# Side-chain changes in a nanobody against a DUF3368 domain

The target is a DUF3368 domain-containing protein from Bacteroidota.

Target sequence: MPDQEKQIEQIDWIKVKAPQDQGMIVQLLEKIGLGEAESIVLAMEEQAKYLIIDEYKGRMIADSYGIKIVGILGVLIQAKQKGAISAAKPHIDQLIEIGFRLDKKLIERVLKGLGEL

Starting nanobody, numbered sequentially like the target: QVQLVESGGGLVQAGGSLRLSCAVSGRTDSIIEVGWFRQAPGKEREFVATIVWYDGSTLYADSVKGRFTISRDTAKNMVFLQMNSLKIEDTALYYCAVDTLEFDDDDGFYLYTFYWGQGTQVTVSS

Predicted starting complex, target first:
């Protein structure tokens, strides 16, 4: 609902930005959804080191442009290992609440590896 | 880290069937999703089908829907593409692609890493 959309904008370490190259977006829309297309174009414009994408075709296309793709679960694993968060599970639960589709078996493997299962 | 061996391609008459296989070896405990792609001469590589490793959900390109079936055997780390009612337009080099989630020592992150096979040729004759 509207409150969930606003929750992302309230996270102070996240910037919301739109890509400028509309021609490339249109080309990518033939293969993937708008969100994935915009994310890939933005990553190229910003020379981003990493891109987070949760859909297979989007990840494959990002890889074809040489963009390293970090899974959101991988980000949480690293954050815990570096001591930035104490547990990954609450953040995984929050991601599911705001609409991320995450593979249940993958979540179980991650949590087991972190000692949270 | 992960190796792919495709097989099952060949020459087949229009209306016929073929079954492609993709054997995945190496670090197979990191497989997330496996797909088939194809590339006809002079055309861009196009998506054919994908299967999510853990729950078996599938997605198909419109051009193959109802004719092709992707499946997997998680015990043998095999992925298959059953191709029925083949058309001349299905002639292409078919690639298996595996998406994994692996720790990258250089970056210090878990990254999605794609591995591609060398492809297996499917030729459909009239």
């Amino acid at each position: 609902m509207p409150d969930q959309e606003k929750q992302i904008e309230q996270i102070d370490w996240i910037k919301v930005k739109a890509p400028q190259d509309q021609g490339m977006i249109v080309q990518l829309l033939e293969k993937i959804g708008l969100g994935e297309a915009e994310s890939i174009v933005l990553a190229m414009e910003e020379q981003a080191k990493y891109l987070i994408i949760d859909e297979y075709k989007g990840r494959m296309i990002a890889d074809s442009y040489g963009i390293k793709i970090v899974g959101i679960l991988g980000v949480l694993i690293q954050a815990k290992q570096k001591g930035a968060i104490s547990a990954a599970k609450p953040h995984i639960d929050q991601l599911i609440e705001i609409g991320f589709r995450l593979d249940k078996k993958l979540i179980e493997r991650v949590l087991k590896g972190l000692g949270e299962l | 880290q992960v190796q792919l061996v495709e097989s099952g391609g060949g020459l087949v008459q229009a209306g016929g069937s073929l079954r492609l296989s993709c054997a995945v070896s190496g670090r197979t405990d990191s497989i997330i999703e496996v797909g088939w792609f194809r590339q006809a001469p002079g055309k861009e590589r196009e998506f054919v089908a994908t299967i999510v490793w853990y729950d078996g959900s599938t997605l198909y390109a419109d051009s193959v829907k109802g004719r092709f079936t992707i499946s997997r055997d998680t015990a043998k780390n095999m992925v298959f593409l059953q191709m029925n009612s083949l058309k001349i337009e299905d002639t292409a080099l078919y690639y298996c692609a595996v998406d994994t989630l692996e720790f990258d020592d250089d970056d210090g992150f878990y990254l999605y890493t794609f591995y591609w096979g060398q492809g297996t040729q499917v030729t459909v004759s009239s």

All structures and binding outcomes here come from computational prediction rather than measurement.

## Round 1: S30R and Y112E

In the starting binder, the first parent, S30 in CDR1 had no steady contact. Y112 in CDR3 lay against target R59, I69, V70 and G71, with a backbone-to-backbone hydrogen bond to I69. The pair appeared to compromise predicted binding severely, and no reliable pose emerged. Glutamate probably suits this largely nonpolar patch poorly, although S30R may have contributed.

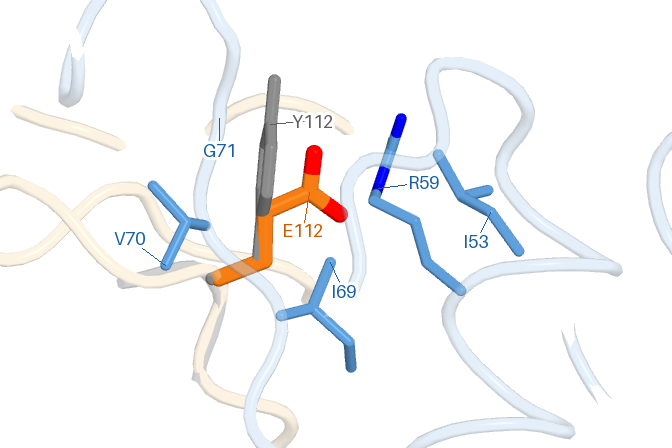
Y112E, laid onto the parent's pose, near target R59 and I69–G71, with the old side chain gray, the new one orange and target residues blue. Each close-up shows one of several predicted models, with close polar atoms joined by dashes; the text follows the consensus of the predictions, so the two can differ.

## Round 2: S30A and L59K

Binder S30 had no lasting partner, and L59 in CDR2 grazed target E55 and K57. Taken together, the changes appeared neutral for modelled binding, and the parent was kept. A30 remained free, K59 formed a salt bridge with target E55, and binder S57 hydrogen-bonded to target R101. Such peripheral polar contacts may barely repay the cost of displacing water.

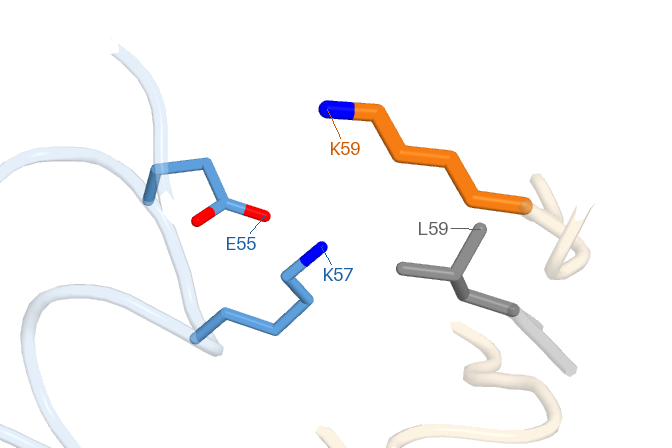
L59K beside target E55 and K57.

## Round 3: D107Y and F114Y

In CDR3, D107 rested against target Y50 and K68, hydrogen-bonding to the former and salt-bridging the latter. F114 nestled among target Y56, R59, M60 and D63. In this model, the changes left the binder far worse at binding, with no dependable pose. Either the lost charge pair or a hydroxyl crowded into the phenylalanine's site could be responsible.

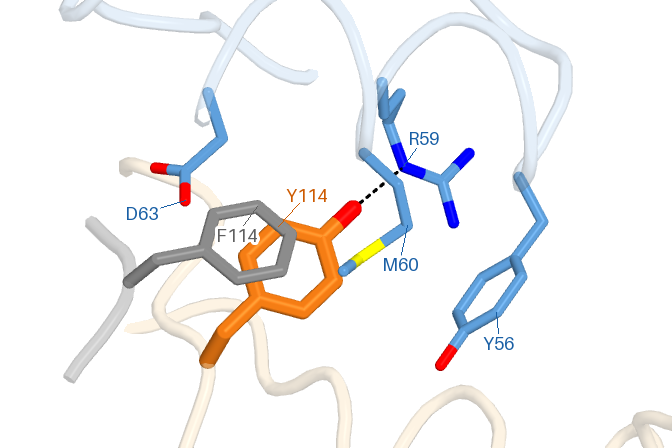
F114Y among target Y56, R59, M60 and D63.

## Round 4: D99S and F109S

In CDR3, D99 touched target Y56 and salt-bridged R59, while F109 leaned on target Y50 and Q78. Predicted binding deteriorated sharply against the parent, and the pose became uncertain. Serine supplies neither a charge nor a broad nonpolar surface, so both changes plausibly cost something.

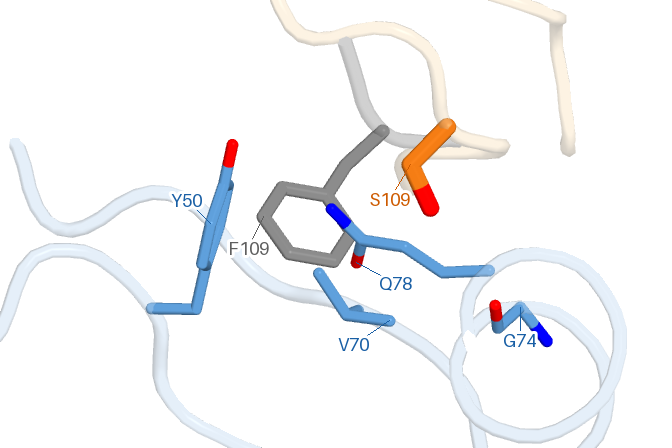
F109S near target Y50, V70, G74 and Q78.

## Round 5: D29T and Y112T

Binder D29 in CDR1 only brushed target R109, whereas Y112 covered target R59 and I69–G71. In this variant, computed recognition of the target was much poorer, with no credible pose. Threonine is probably too short to replace the ring, though its effect was not isolated.

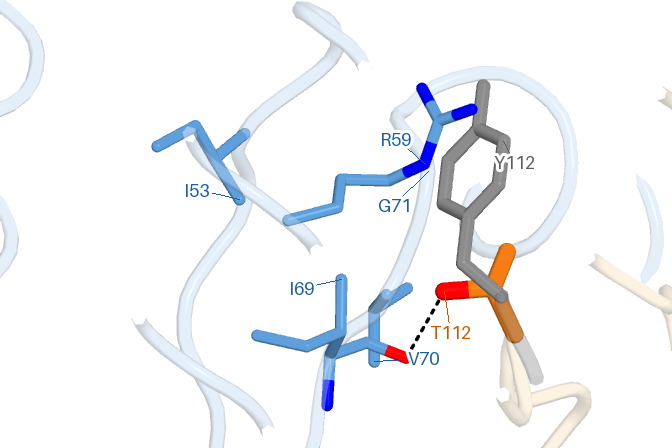
Y112T near target R59 and I69–G71.

## Round 6: D29S and Y112R

These changes again replaced the binder's light touch on target R109 and its ring against R59 and I69–G71. They appeared to compromise predicted binding heavily, leaving the complex poorly defined. Arginine has reach, but would bring a positive charge near target R59, a possible source of repulsion.

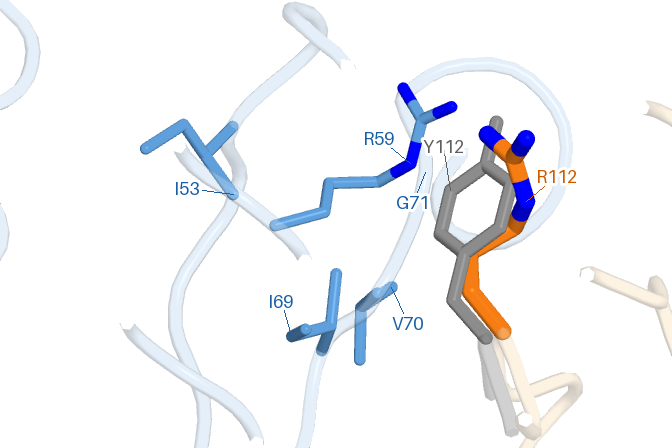
Y112R near target R59 and I69–G71.

## Round 7: Y112F and F114Y

Binder Y112 and F114 both bordered target R59, with Y112 extending to I69–G71 and F114 to Y56, M60 and D63. Taken together, the changes appeared to disfavor modelled binding strongly, and no pose was trustworthy. Removing one hydroxyl and adding another is chemically modest, suggesting that at least one site is exacting. F114Y had also accompanied the decline in round 3.

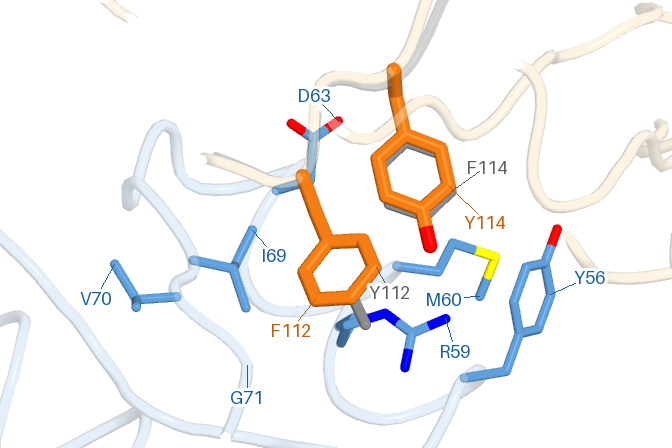
Y112F and F114Y beside target Y56, R59, M60, D63 and I69–G71.

## Round 8: Y110Q and L111E

In CDR3, Y110 contacted target G74 and I77, and L111 contacted target Y50 and V70. In this model, the pair left the binder worse at binding and without a convincing pose. Polar replacements probably cover this hydrophobic surface less well.

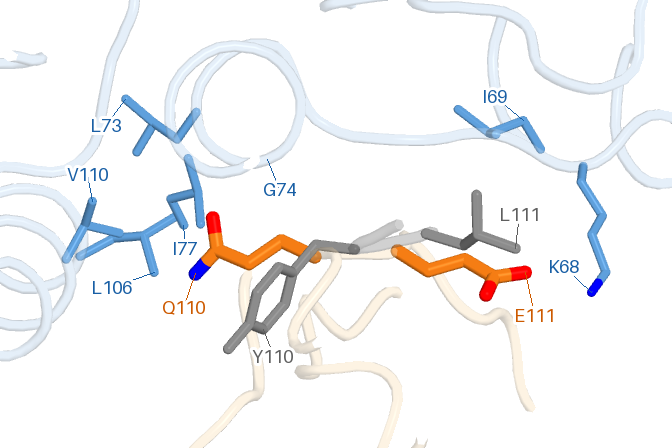
Y110Q and L111E near target K68, I69, L73, G74 and I77.

## Round 9: E33V and Y110I

Binder E33 in CDR1 touched target Y56 and salt-bridged R59, while Y110 lay over target G74 and I77. Predicted binding fell steeply from the parent, with no reliable pose. Branched isoleucine may fit poorly where a flat ring lay, but this pairing could not separate that effect from the lost charge.

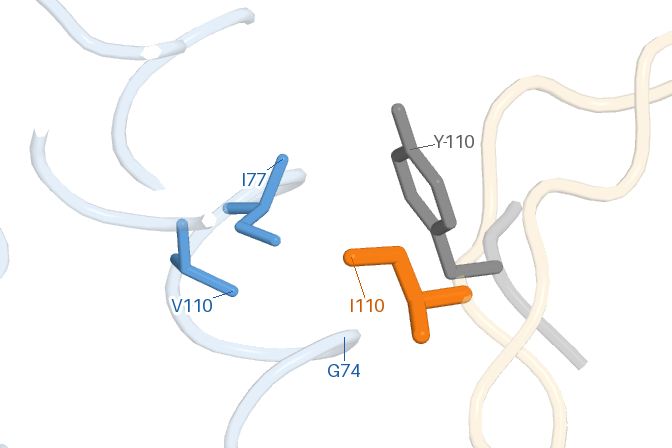
Y110I near target G74, I77 and V110.

## Round 10: D29I and D55Y

Binder D29 skimmed target R109, and D55 in CDR2 had no steady partner. In this variant, predicted recognition was intact but no better, so the parent stayed. I29 rested against target R109 and made a backbone hydrogen bond to it. Binder Y54 and Y55 made backbone hydrogen bonds to target D103, which binder V52 also touched. The contacts do not explain why no gain followed.

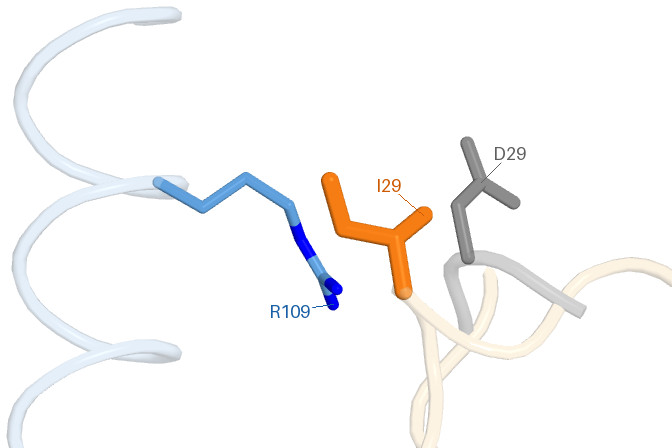
D29I beside target R109.

## Round 11: L59W and Y112W

Binder L59 made glancing contact with target E55 and K57, and Y112 sat against target R59 and I69–G71. The pair appeared to compromise computed binding and yielded no dependable pose. Tryptophan keeps an aromatic surface, but may be too bulky for either site.

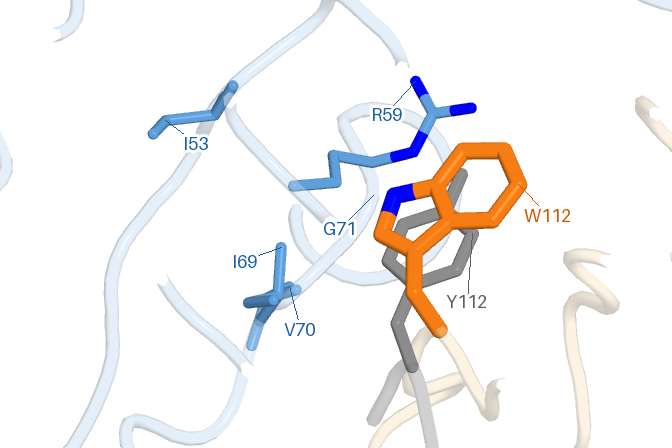
Y112W near target R59 and I69–G71.

## Round 12: E33L and L59Y

Binder E33 contacted target Y56 and paired with R59, while binder L59 lay at the fringe of target E55 and K57. Taken together, the changes appeared to disfavor predicted binding greatly, and the pose was unresolved. Leucine's fit, the lost charge or the added ring could each have mattered.

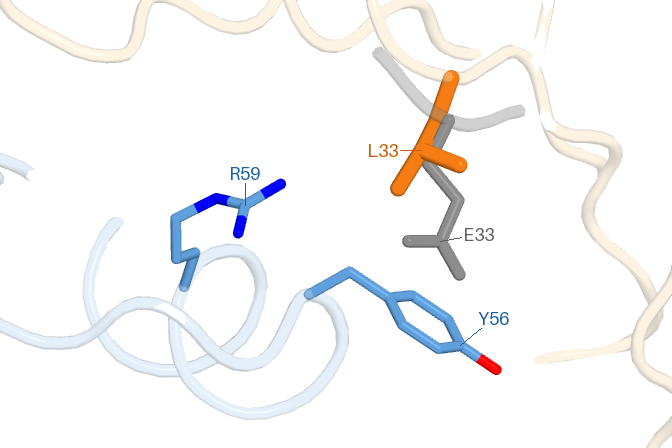
E33L beside target Y56 and R59.

## Round 13: G108A and F114I

In CDR3, the backbone of G108 hydrogen-bonded to target Q78, and F114 met target Y56, R59, M60 and D63. In this model, the changes left the binder worse at binding, with no convincing pose. Alanine may restrict a turn that glycine permits, and isoleucine may fill the ring's site incompletely.

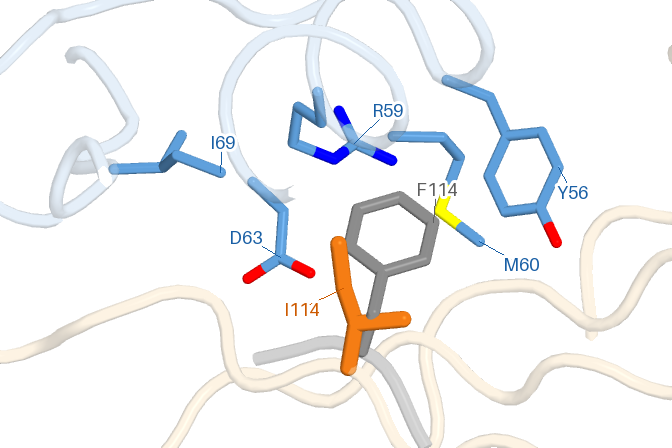
F114I among target Y56, R59, M60, D63 and I69.

## Round 14: I32V and D99E

Binder I32 in CDR1 pressed against target L106, while D99 touched target Y56 and salt-bridged R59. Predicted binding improved, and this variant became the parent. V32 only grazed L106, whereas E99 kept the aspartate's contacts and also lay along R59. Binder Y54 gained contact with target K104. Glutamate's extra methylene may let it meet the arginine more comfortably, although I32V could share the credit.

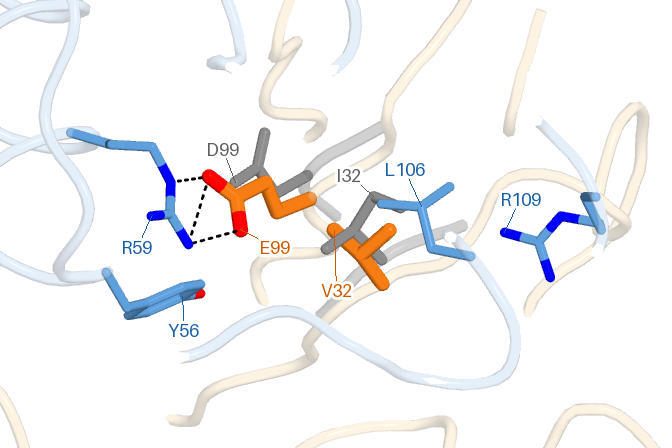
D99E and I32V near target Y56, R59, L106 and R109.

## Round 15: L101T and F109L

In the new parent's CDR3, L101 touched target L106, and F109 reached target Y50, V70, V75 and Q78. In this variant, modelled recognition was about the same, and the changes were not kept. T101 had no steady contact, while L109 retained only Y50 and Q78. Binder Y54 lost target K104, and Y110 lost target G74 and a backbone hydrogen bond to G71. These contacts were apparently dispensable, with leucine perhaps supplying enough nonpolar surface at position 109.

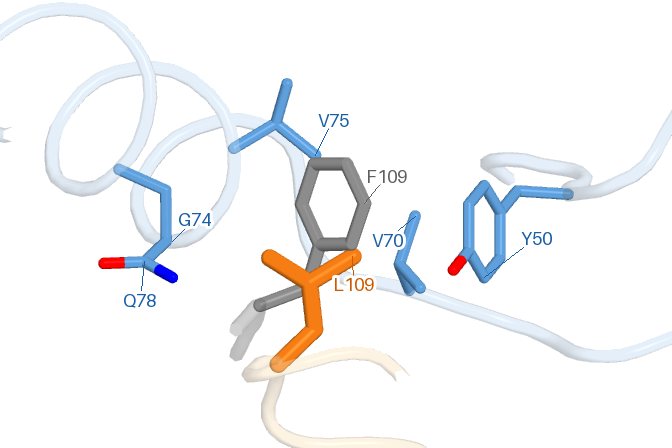
F109L near target Y50, V70, G74, V75 and Q78.

## Round 16: E33V and F109Y

Binder E33 touched target Y56 and salt-bridged R59, while F109 met target Y50, V70, V75 and Q78. The pair appeared to boost predicted binding and was carried forward. V33 kept Y56 without the salt bridge, and Y109 kept all its partners except V75. Binder G35 and A97 lost their backbone hydrogen bonds to Y56, and Y54 lost target K104.

These losses do not explain the gain. The E33 salt bridge was apparently expendable here, perhaps because binder E99 served R59. That makes Y110I the likelier liability in round 9, though the parent differed.

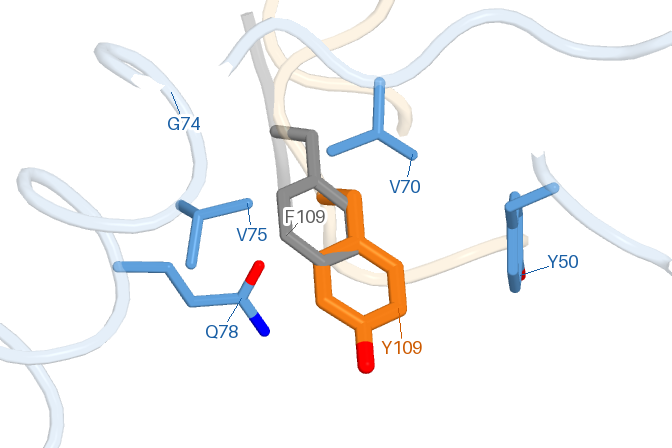
F109Y near target Y50, V70, G74, V75 and Q78.

## Round 17: Y54S and L101Y

In this parent, Y54 in CDR2 leaned on target K105 and R109, and L101 scarcely reached target G71. Taken together, the changes appeared to favor predicted binding and were kept. S54 retained K105 and hydrogen-bonded to target D103. Y101 lay against target L73 and L106, hydrogen-bonded to the backbone of V70 and G74, and made a backbone hydrogen bond to R109. Binder L111 gained target K68, while Y112 lost G71.

Tyrosine probably suits this site by covering leucines while offering a hydroxyl to the target backbone. Serine's new bond may also have helped.

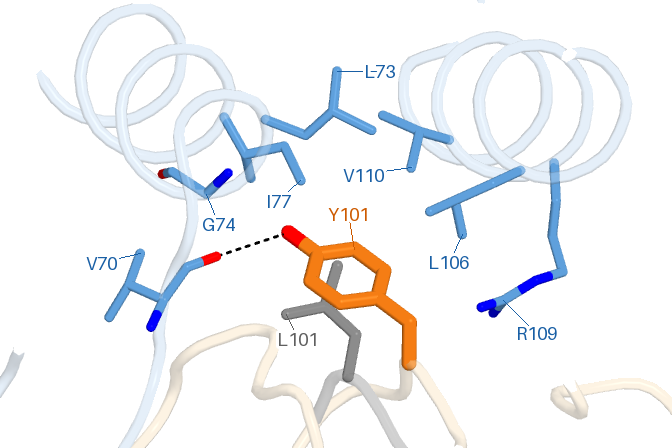
L101Y among target V70, L73, G74, I77, L106 and R109.

## What the predictions favor

The best design carried I32V, E33V, Y54S, D99E, L101Y and F109Y. It was predicted to bind far better than the start, with moderate confidence in its interface.

Final sequence: QVQLVESGGGLVQAGGSLRLSCAVSGRTDSIVVVGWFRQAPGKEREFVATIVWSDGSTLYADSVKGRFTISRDTAKNMVFLQMNSLKIEDTALYYCAVETYEFDDDDGYYLYTFYWGQGTQVTVSS

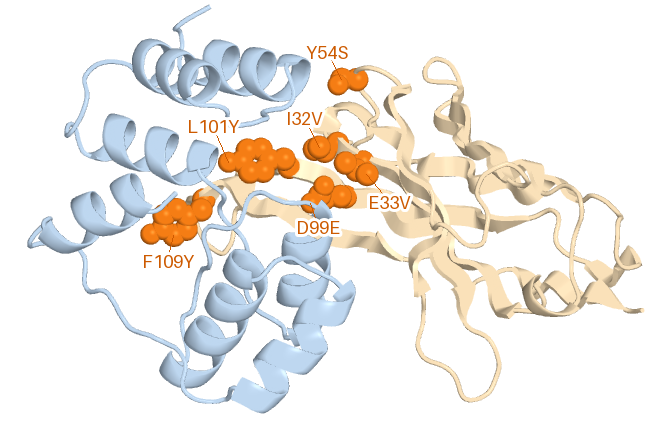
The final complex, with the target pale blue, the binder pale orange and changed side chains as orange spheres.

The predictions favor an interface carried mainly by CDR3. They favor keeping binder Y112 against target R59, I69 and V70, and F114 against target Y56 and M60, supported by the untested framework residues F37 and W116. Binder Y109, Y110 and L111 supply nonpolar cover for target Y50, V70 and I77, with leucine also tolerated at 109. Tyrosine at binder 101 appears to suit target L73, L106 and the nearby backbone.

The favored polar partners are binder E99 for target R59, D107 for target Y50 and K68, and S54 for target D103. Valines were accommodated at binder 32 and 33, while extra contacts from positions 29, 55 and 59 brought no predicted gain.

Because changes came in pairs, individual blame remains an inference. Still, the predictions discourage replacing binder D107, G108, Y110, L111, Y112 or F114, even with similar residues, and disfavor serine at 99 and 109 or a bulky ring at 59.